# Exploring a nanobody interface with endoribonuclease EndoA

The target is endoribonuclease EndoA from an unclassified Clostridium.

Target sequence: MKKEKYEIGDIVFVSKYKYENGEDGNNHLFVIISNDNEYIPIEYFGMIVSSQIKKAKYKSNVKIIKNNENGLHQDSIVKCDYIYKFPSKNIVMKIGRVDIDDYLKFIEIYNKFLEKVNEKITEKINL

Starting nanobody, numbered sequentially rather than by an antibody scheme: EVQLVESGGGLVQPGGSLRLSCAASGRTDGIRYAGWFRQAPGKGRELVASISMRRPLTYYPDSVEGRFTISRDNAKRMVYLQMNSLRAEDTAVYYCAALTLSEGYEWSEYWGQGTQVTVSS

Predicted structure:
């Protein structure tokens, strides 16, 4: 794949990515949240975009409505509880881009989730 | 399953034009996005255009923007690439690809076999 620069908020289709446990995932939409801070990034970080709209009931999932800017084929959810890593070479297509308000909401929910995890870890360690 | 077949490649002079066609067959109702890619000898495959099958949205990298246009005809199950102002560096095998979503919410990607485009005097 040719190196291209993708921006924060871009929705992309990724052929292969990594779960936190090191296992491979295949064929999913992501919203790009950050990158490796290189001039032309070789790695990106993203949240899963899922077409399983009923999962919007979960607190860490955010519903997004399809529009011409985000390019979504249907209303979708963003799973804000995990950030996945994938190399730029595994990005197959750019689908569209979320607006700044949606991006800020994803980050807010991710940070709240991270706070809850840290609280549980601290309780177990008695720190 | 989806099968993709490209056509329309050939030899053209610099500055010329070609129109590539991609015919989809099989279970095509699941296709959500399609794209054209190219691969020159000794180089990696690169995206040159993509299109949403349900929204009026297209994407082009800088190298072809203004010269290439992707379009679709959903009734005929066709995706096209109009290539204008062709240059020697556009010489490559051109591939059509489709991204499908199943009823079980699983994505798949399907690729054609490619069509050769050669830009030479």
């Amino acid at each position: 794949m040719k190196k291209e620069k993708y921006e924060i908020g871009d929705i992309v289709f990724v052929s292969k990515y990594k779960y936190e446990n090191g296992e491979d995932g295949n064929n999913h939409l992501f919203v790009i949240i950050s990158n490796d801070n290189e001039y032309i990034p070789i790695e990106y970080f993203g949240m899963i975009v899922s077409s399983q709209i009923k999962k919007a009931k979960y607190k860490s999932n955010v519903k997004i409505i399809k529009n011409n800017e985000n390019g979504l084929h249907q209303d979708s959810i963003v799973k804000c509880d995990y950030i996945y890593k994938f190399p730029s070479k595994n990005i197959v297509m750019k689908i569209g881009r979320v607006d700044i308000d949606d991006y800020l909401k994803f980050i807010e929910i991710y940070n709240k989730f991270l706070e809850k995890v840290n609280e549980k870890i601290t309780e177990k360690i008695n720190l | 399953e989806v099968q993709l077949v490209e056509s329309g490649g050939g030899l053209v002079q610099p500055g010329g034009s070609l129109r590539l066609s991609c015919a989809a067959s099989g279970r095509t109702d699941g296709i959500r996005y399609a794209g054209w890619f190219r691969q020159a000898p000794g180089k990696g495959r690169e995206l040159v255009a993509s299109i949403s099958m349900r929204r009026p949205l297209t994407y082009y990298p800088d190298s072809v923007e203004g010269r290439f246009t992707i379009s679709r005809d959903n009734a005929k199950r066709m995706v096209y690439l109009q290539m204008n102002s062709l240059r020697a560096e556009d010489t490559a095998v051109y591939y059509c690809a489709a991204l499908t979503l199943s009823e079980g919410y699983e994505w798949s990607e399907y690729w054609g076999q490619g069509t050769q485009v050669t830009v030479s005097s």

All structures and binding outcomes here are a model's predictions, not measurements.

## 1. E109→L

In the binder's CDR3 loop, E109 only grazes target F13, S15, N27 and V92. What does E109→L do?

Predicted affinity rises, and this mutant becomes the current lead. Leucine settles against target F13 and V92, nonpolar neighbours that probably suit it better than a charged glutamate. Elsewhere, binder R55 and P56 gain contacts, while L57 and L99 lose some.

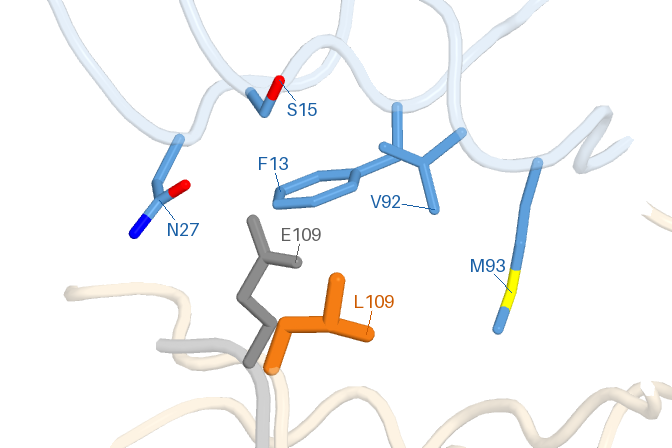
E109→L, with the old side chain gray, the new one orange, and target F13, S15, N27, V92 and M93 blue. Dashes in these pictures mark polar contacts in a single prediction; the description keeps to bonds found in a majority of the models.

## 2. L101→Q

Binder L101, also in CDR3, brushes target S51. How does the polar substitution L101→Q fare?

It is predicted to boost binding and is carried forward. Glutamine hydrogen-bonds to target S51, which suggests that this spot rewards a polar partner.

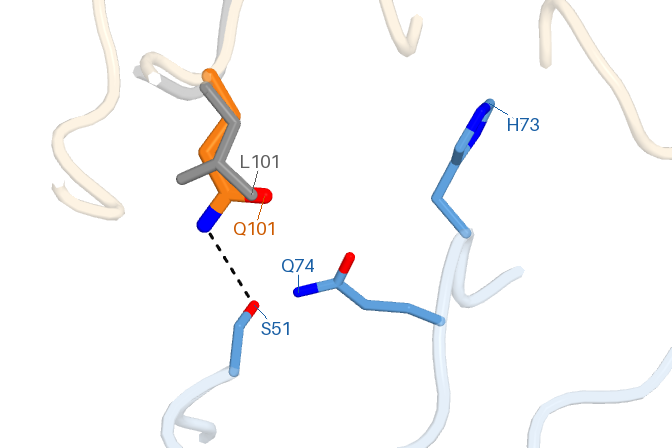
L101→Q beside target S51, H73 and Q74.

## 3. R55→L

In CDR2, binder R55 lies against target K66, N67, N68 and G71, hydrogen-bonding to N68 and the L72 backbone. Its positive charge is close to that of target K66. What follows from R55→L?

Predicted affinity falls sharply, so the current lead stays. Leucine touches target N68 and G71 but forms no hydrogen bonds, and binder P56 loses contact with target N68. In this particular design, CDR2 may depend on the lost bonds.

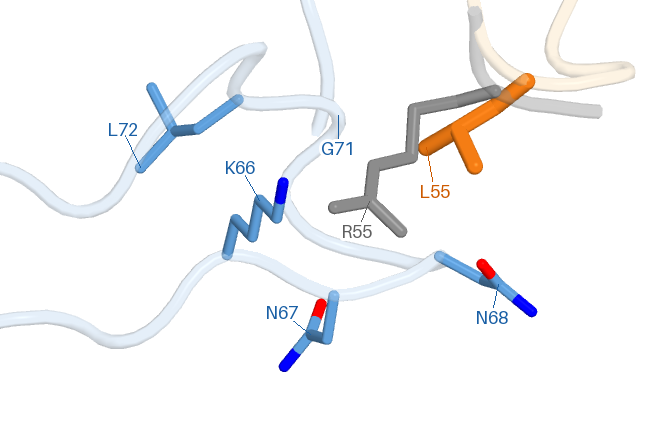
R55→L near target K66, N67, N68, G71 and L72.

## 4. S52→N + L99→V

Binder S52 in CDR2 scarcely reaches target G71, while binder L99 in CDR3 rests on target F13. What happens with S52→N + L99→V?

The mutant is superior by the score and becomes the current lead. N52 hydrogen-bonds to target H73 and the G71 backbone, and V99 touches both target F13 and M93. Binder R32 and Y33 also gain contacts with target H73. Polar anchoring and a snugger hydrophobic fit could each contribute, but their effects cannot be separated.

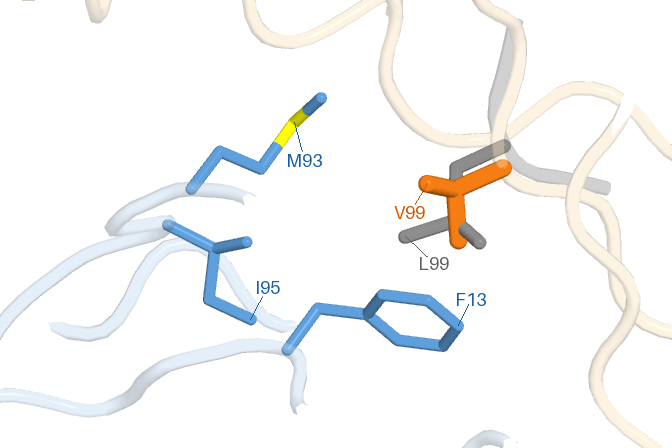
L99→V with target F13, M93 and I95.

## 5. D29→S

Binder D29, in CDR1, has no lasting contact with the target. Does removing its charge through D29→S matter?

Predicted affinity is about the same, and the substitution is not kept. Serine finds no steady partner either, which probably explains the result.

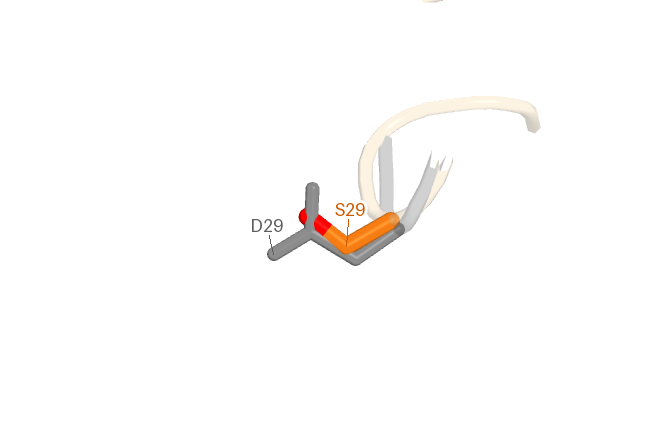
D29→S, with no target residue near enough to draw.

## 6. D29→S + R55→L

Binder D29 remains off the interface, while R55 now touches target N67 and G71 and hydrogen-bonds to N68 and the L72 backbone. What comes of D29→S + R55→L?

Predicted binding hardly moves, and the current lead stands. Leucine again meets target N68 and G71. Binder N52 loses its bond to target H73, but binder R54 picks up the target L72 backbone, albeit near the like charge of K66. That replacement bond, or the substitutions adopted in mutant 4, may explain why leucine is now tolerated.

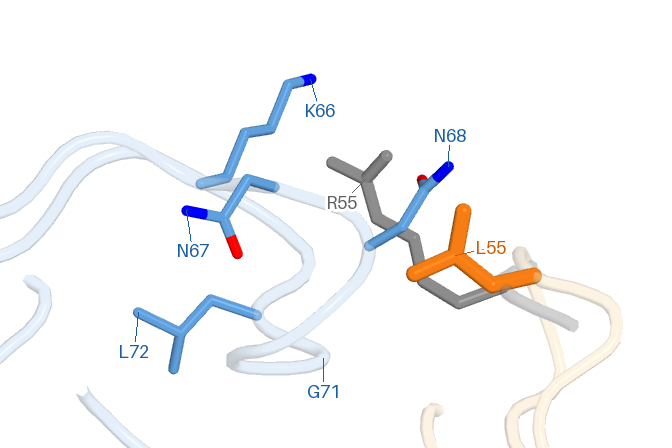
R55→L in the double mutant, beside target K66, N67, N68, G71 and L72.

## 7. G30→S

Binder G30 in CDR1 makes no consistent target contact. What if G30→S gives it a small side chain?

By the model, binding is about as likely as before, so glycine stays. Serine also lacks a stable contact, and the position appears to lie outside the interface.

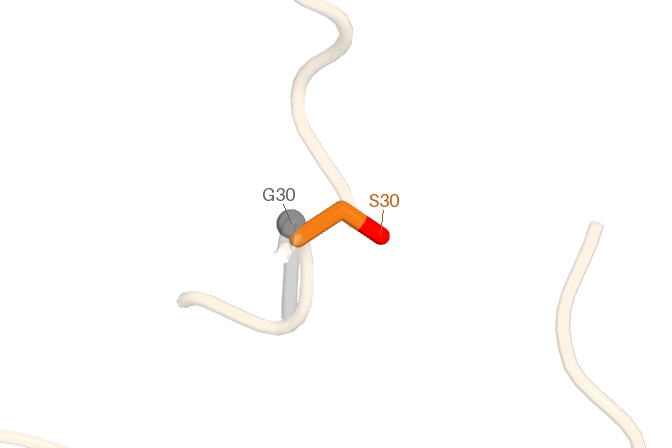
G30→S, with no target residue within drawing range.

## 8. W107→Q

In CDR3, binder W107 leans on target F13, N27 and L29. How does the model respond to W107→Q?

The mutant is far less likely to bind, by the model, and is dropped. It cannot be placed reliably on the target, so its contacts are unknown. A flexible polar side chain plausibly cannot replace a broad ring against target F13 and L29.

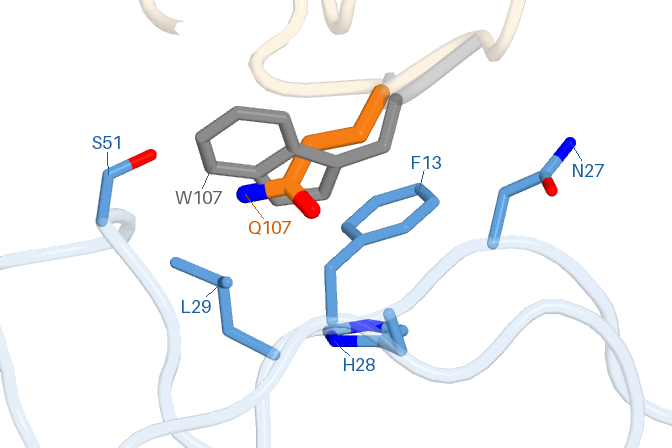
W107→Q with target F13, N27, H28, L29 and S51.

## 9. R55→K

Binder R55 hydrogen-bonds to target N68 and the L72 backbone. What is the effect of R55→K, which preserves the charge?

The score is roughly level, leaving the current lead in place. Lysine still lies against target N67 and G71 but makes neither bond, suggesting that this design can spare them.

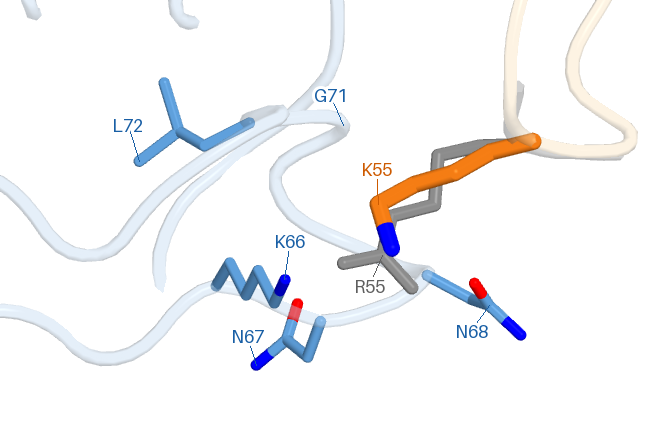
R55→K alongside target K66, N67, N68, G71 and L72.

## 10. R55→F + Y59→R

Binder R55 meets the target loop around N68, and its CDR2 neighbour Y59 rests on target K94 and I95. Where does R55→F + Y59→R take the design?

Predicted affinity holds roughly steady, and neither substitution is kept. F55 touches target N67 and N68. R59 hydrogen-bonds to the target I95 backbone but sits against positively charged K94. Binder R32, Y33 and N52 lose interactions with target H73. Gains and losses may cancel, or each may be small.

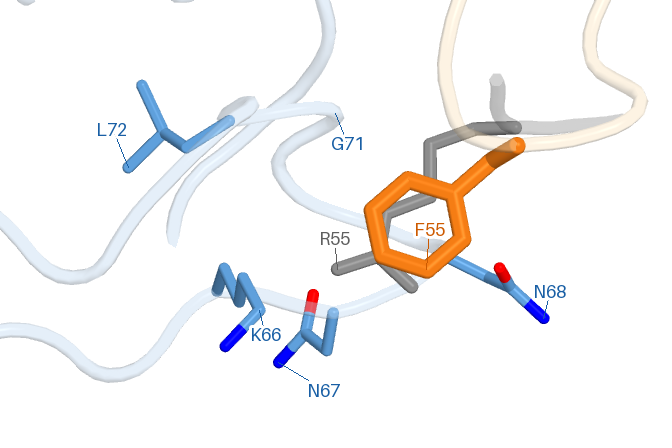
R55→F near target K66, N67, N68, G71 and L72.

## 11. R32→K

In CDR1, binder R32 lies against target H73 and hydrogen-bonds to it through its own backbone. Does R32→K make a difference?

Hardly any is predicted, and arginine stays. Lysine preserves both interactions, so neither seems to require arginine. Binder Q101 loses a hydrogen bond to target Q74 without evident cost.

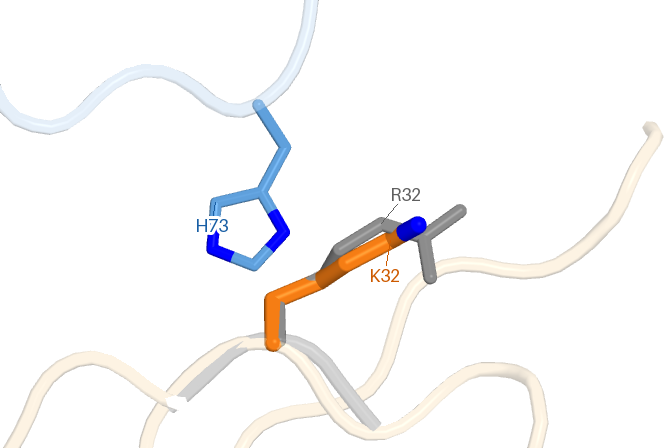
R32→K next to target H73.

## 12. R55→G

Binder R55 reaches target N67, N68, G71 and L72. What happens when R55→G removes the side chain altogether?

Modelled binding is essentially unchanged, and the current lead remains. Glycine has no steady target contact, so the rest of the interface apparently suffices. Perhaps binder N52, absent from mutant 3, now helps secure the loop.

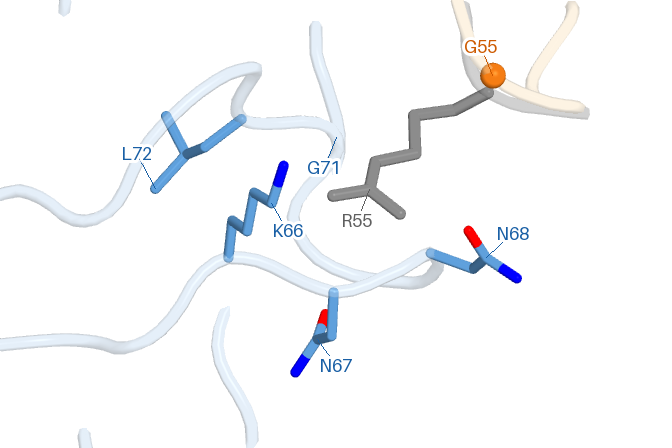
R55→G with target K66, N67, N68, G71 and L72.

## 13. Y33→W

Binder Y33 in CDR1 touches target H73 and I95 and hydrogen-bonds to the G71 backbone. How does the larger ring of Y33→W perform?

It is predicted to diminish binding greatly and is discarded. Tryptophan reaches target L29, H73, M93 and I95, but the backbone bond disappears. Broader contact probably cannot make up for the missing hydroxyl, or the ring may be too bulky.

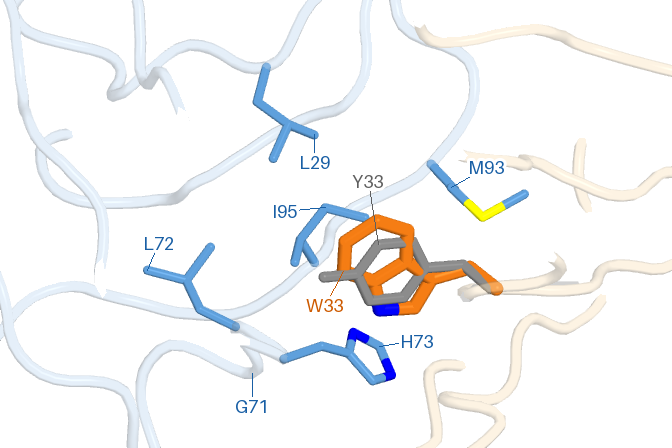
Y33→W among target L29, G71, L72, H73, M93 and I95.

## 14. N52→E

Binder N52 hydrogen-bonds to target H73 and the G71 backbone. What does a longer, acidic side chain bring in N52→E?

Predicted affinity falls steeply, so asparagine stays. Glutamate touches target H73 but makes neither bond, and other binder contacts around that histidine rearrange. A likely reason is that a carboxylate, unlike an amide, cannot donate a hydrogen bond to a backbone carbonyl.

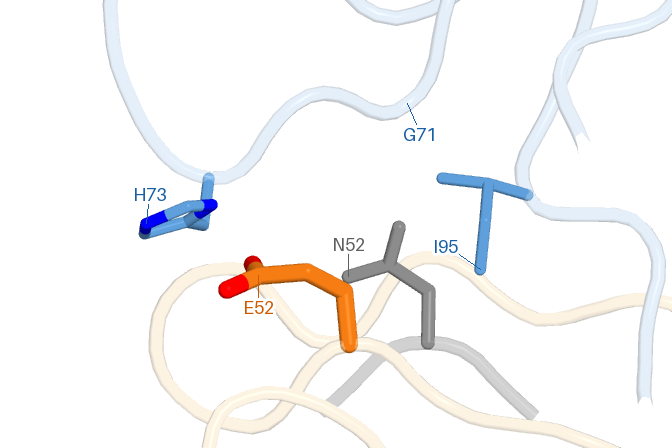
N52→E beside target G71, H73 and I95.

## 15. W107→F

Binder W107 covers target F13, N27 and L29. How does a smaller aromatic, W107→F, compare?

This mutant is inferior by the score and is set aside. Phenylalanine touches the same residues and even adds a hydrogen bond from its backbone to target N27. The contacts do not explain the decline, though tryptophan's larger surface may matter.

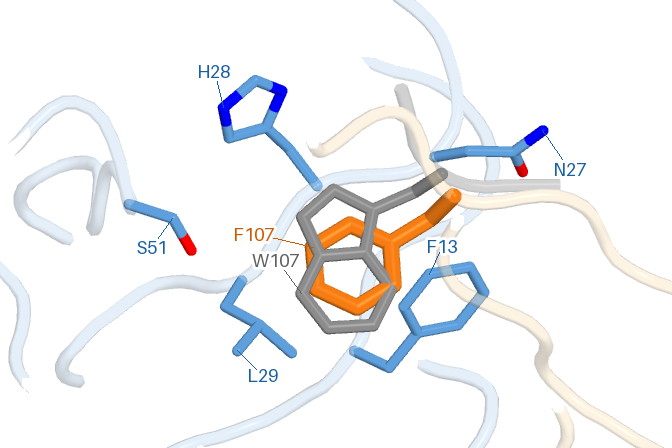
W107→F near target F13, N27, H28, L29 and S51.

## 16. G30→S + R55→L

Binder G30 has no steady partner, whereas R55 bonds to target N68 and the L72 backbone. What does G30→S + R55→L yield?

Predicted binding is much the same, and the pair is not adopted. S30 stays off the interface, and L55 touches target N68 and G71. As in mutant 6, binder R54 takes over the bond to target L72, consistent with an adaptable loop.

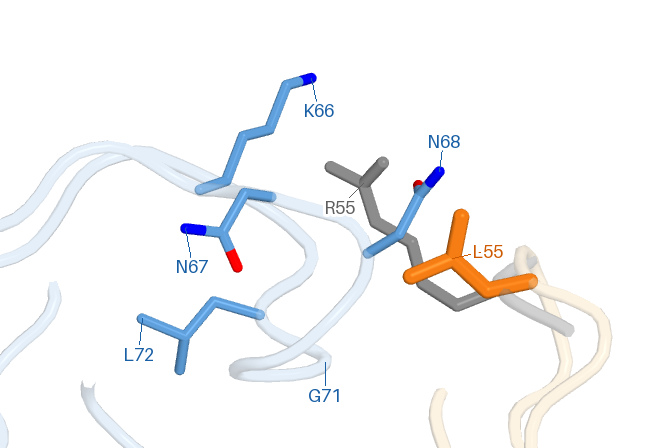
R55→L in this pairing, with target K66, N67, N68, G71 and L72.

## 17. R55→Y

Besides its hydrogen bonds, binder R55 rests against target N67 and G71. What results from R55→Y?

Predicted affinity shows little change, so the current lead is retained. Tyrosine lies along target N67, N68 and G71 without hydrogen-bonding, again suggesting that this design asks little of position 55.

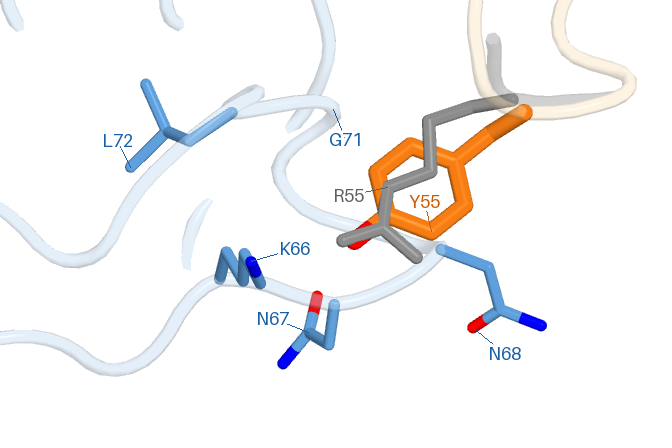
R55→Y beside target K66, N67, N68, G71 and L72.

## What the predictions favor

The best design is mutant 4, carrying S52→N + L99→V + L101→Q + E109→L. By the model, it is far more likely to bind than the starting nanobody, and its interface is predicted with confidence.

Final sequence: EVQLVESGGGLVQPGGSLRLSCAASGRTDGIRYAGWFRQAPGKGRELVASINMRRPLTYYPDSVEGRFTISRDNAKRMVYLQMNSLRAEDTAVYYCAAVTQSEGYEWSLYWGQGTQVTVSS

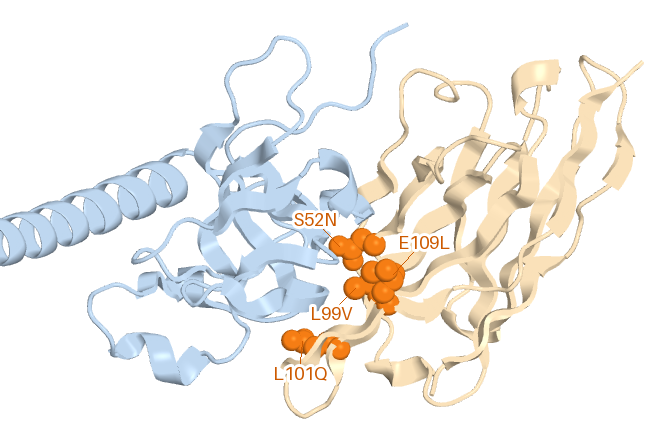
The final complex, with the target pale blue, the binder pale orange and the substituted side chains as orange spheres.

The predictions favor hydrophobic cover over the target's strand residues F13, L29, V92 and M93. On the binder, that means tryptophan at 107 and leucine at 109, alongside V99 and the untested framework residues F37 and L47.

Against the target's loops, they favor well-placed neutral polar groups: binder Y33 and N52 at target G71 and H73, and binder Q101 at target S51. N52 and V99 arrive together, so neither alone can claim their gain.

Binder positions 29 and 30 tolerate serine, and 32 tolerates lysine. Position 55 accepts varied side chains in the final design, although leucine there is costly before N52 and V99 are present. The substitutions to avoid, by these predictions, are a smaller or polar residue at 107, tryptophan at 33 and glutamate at 52.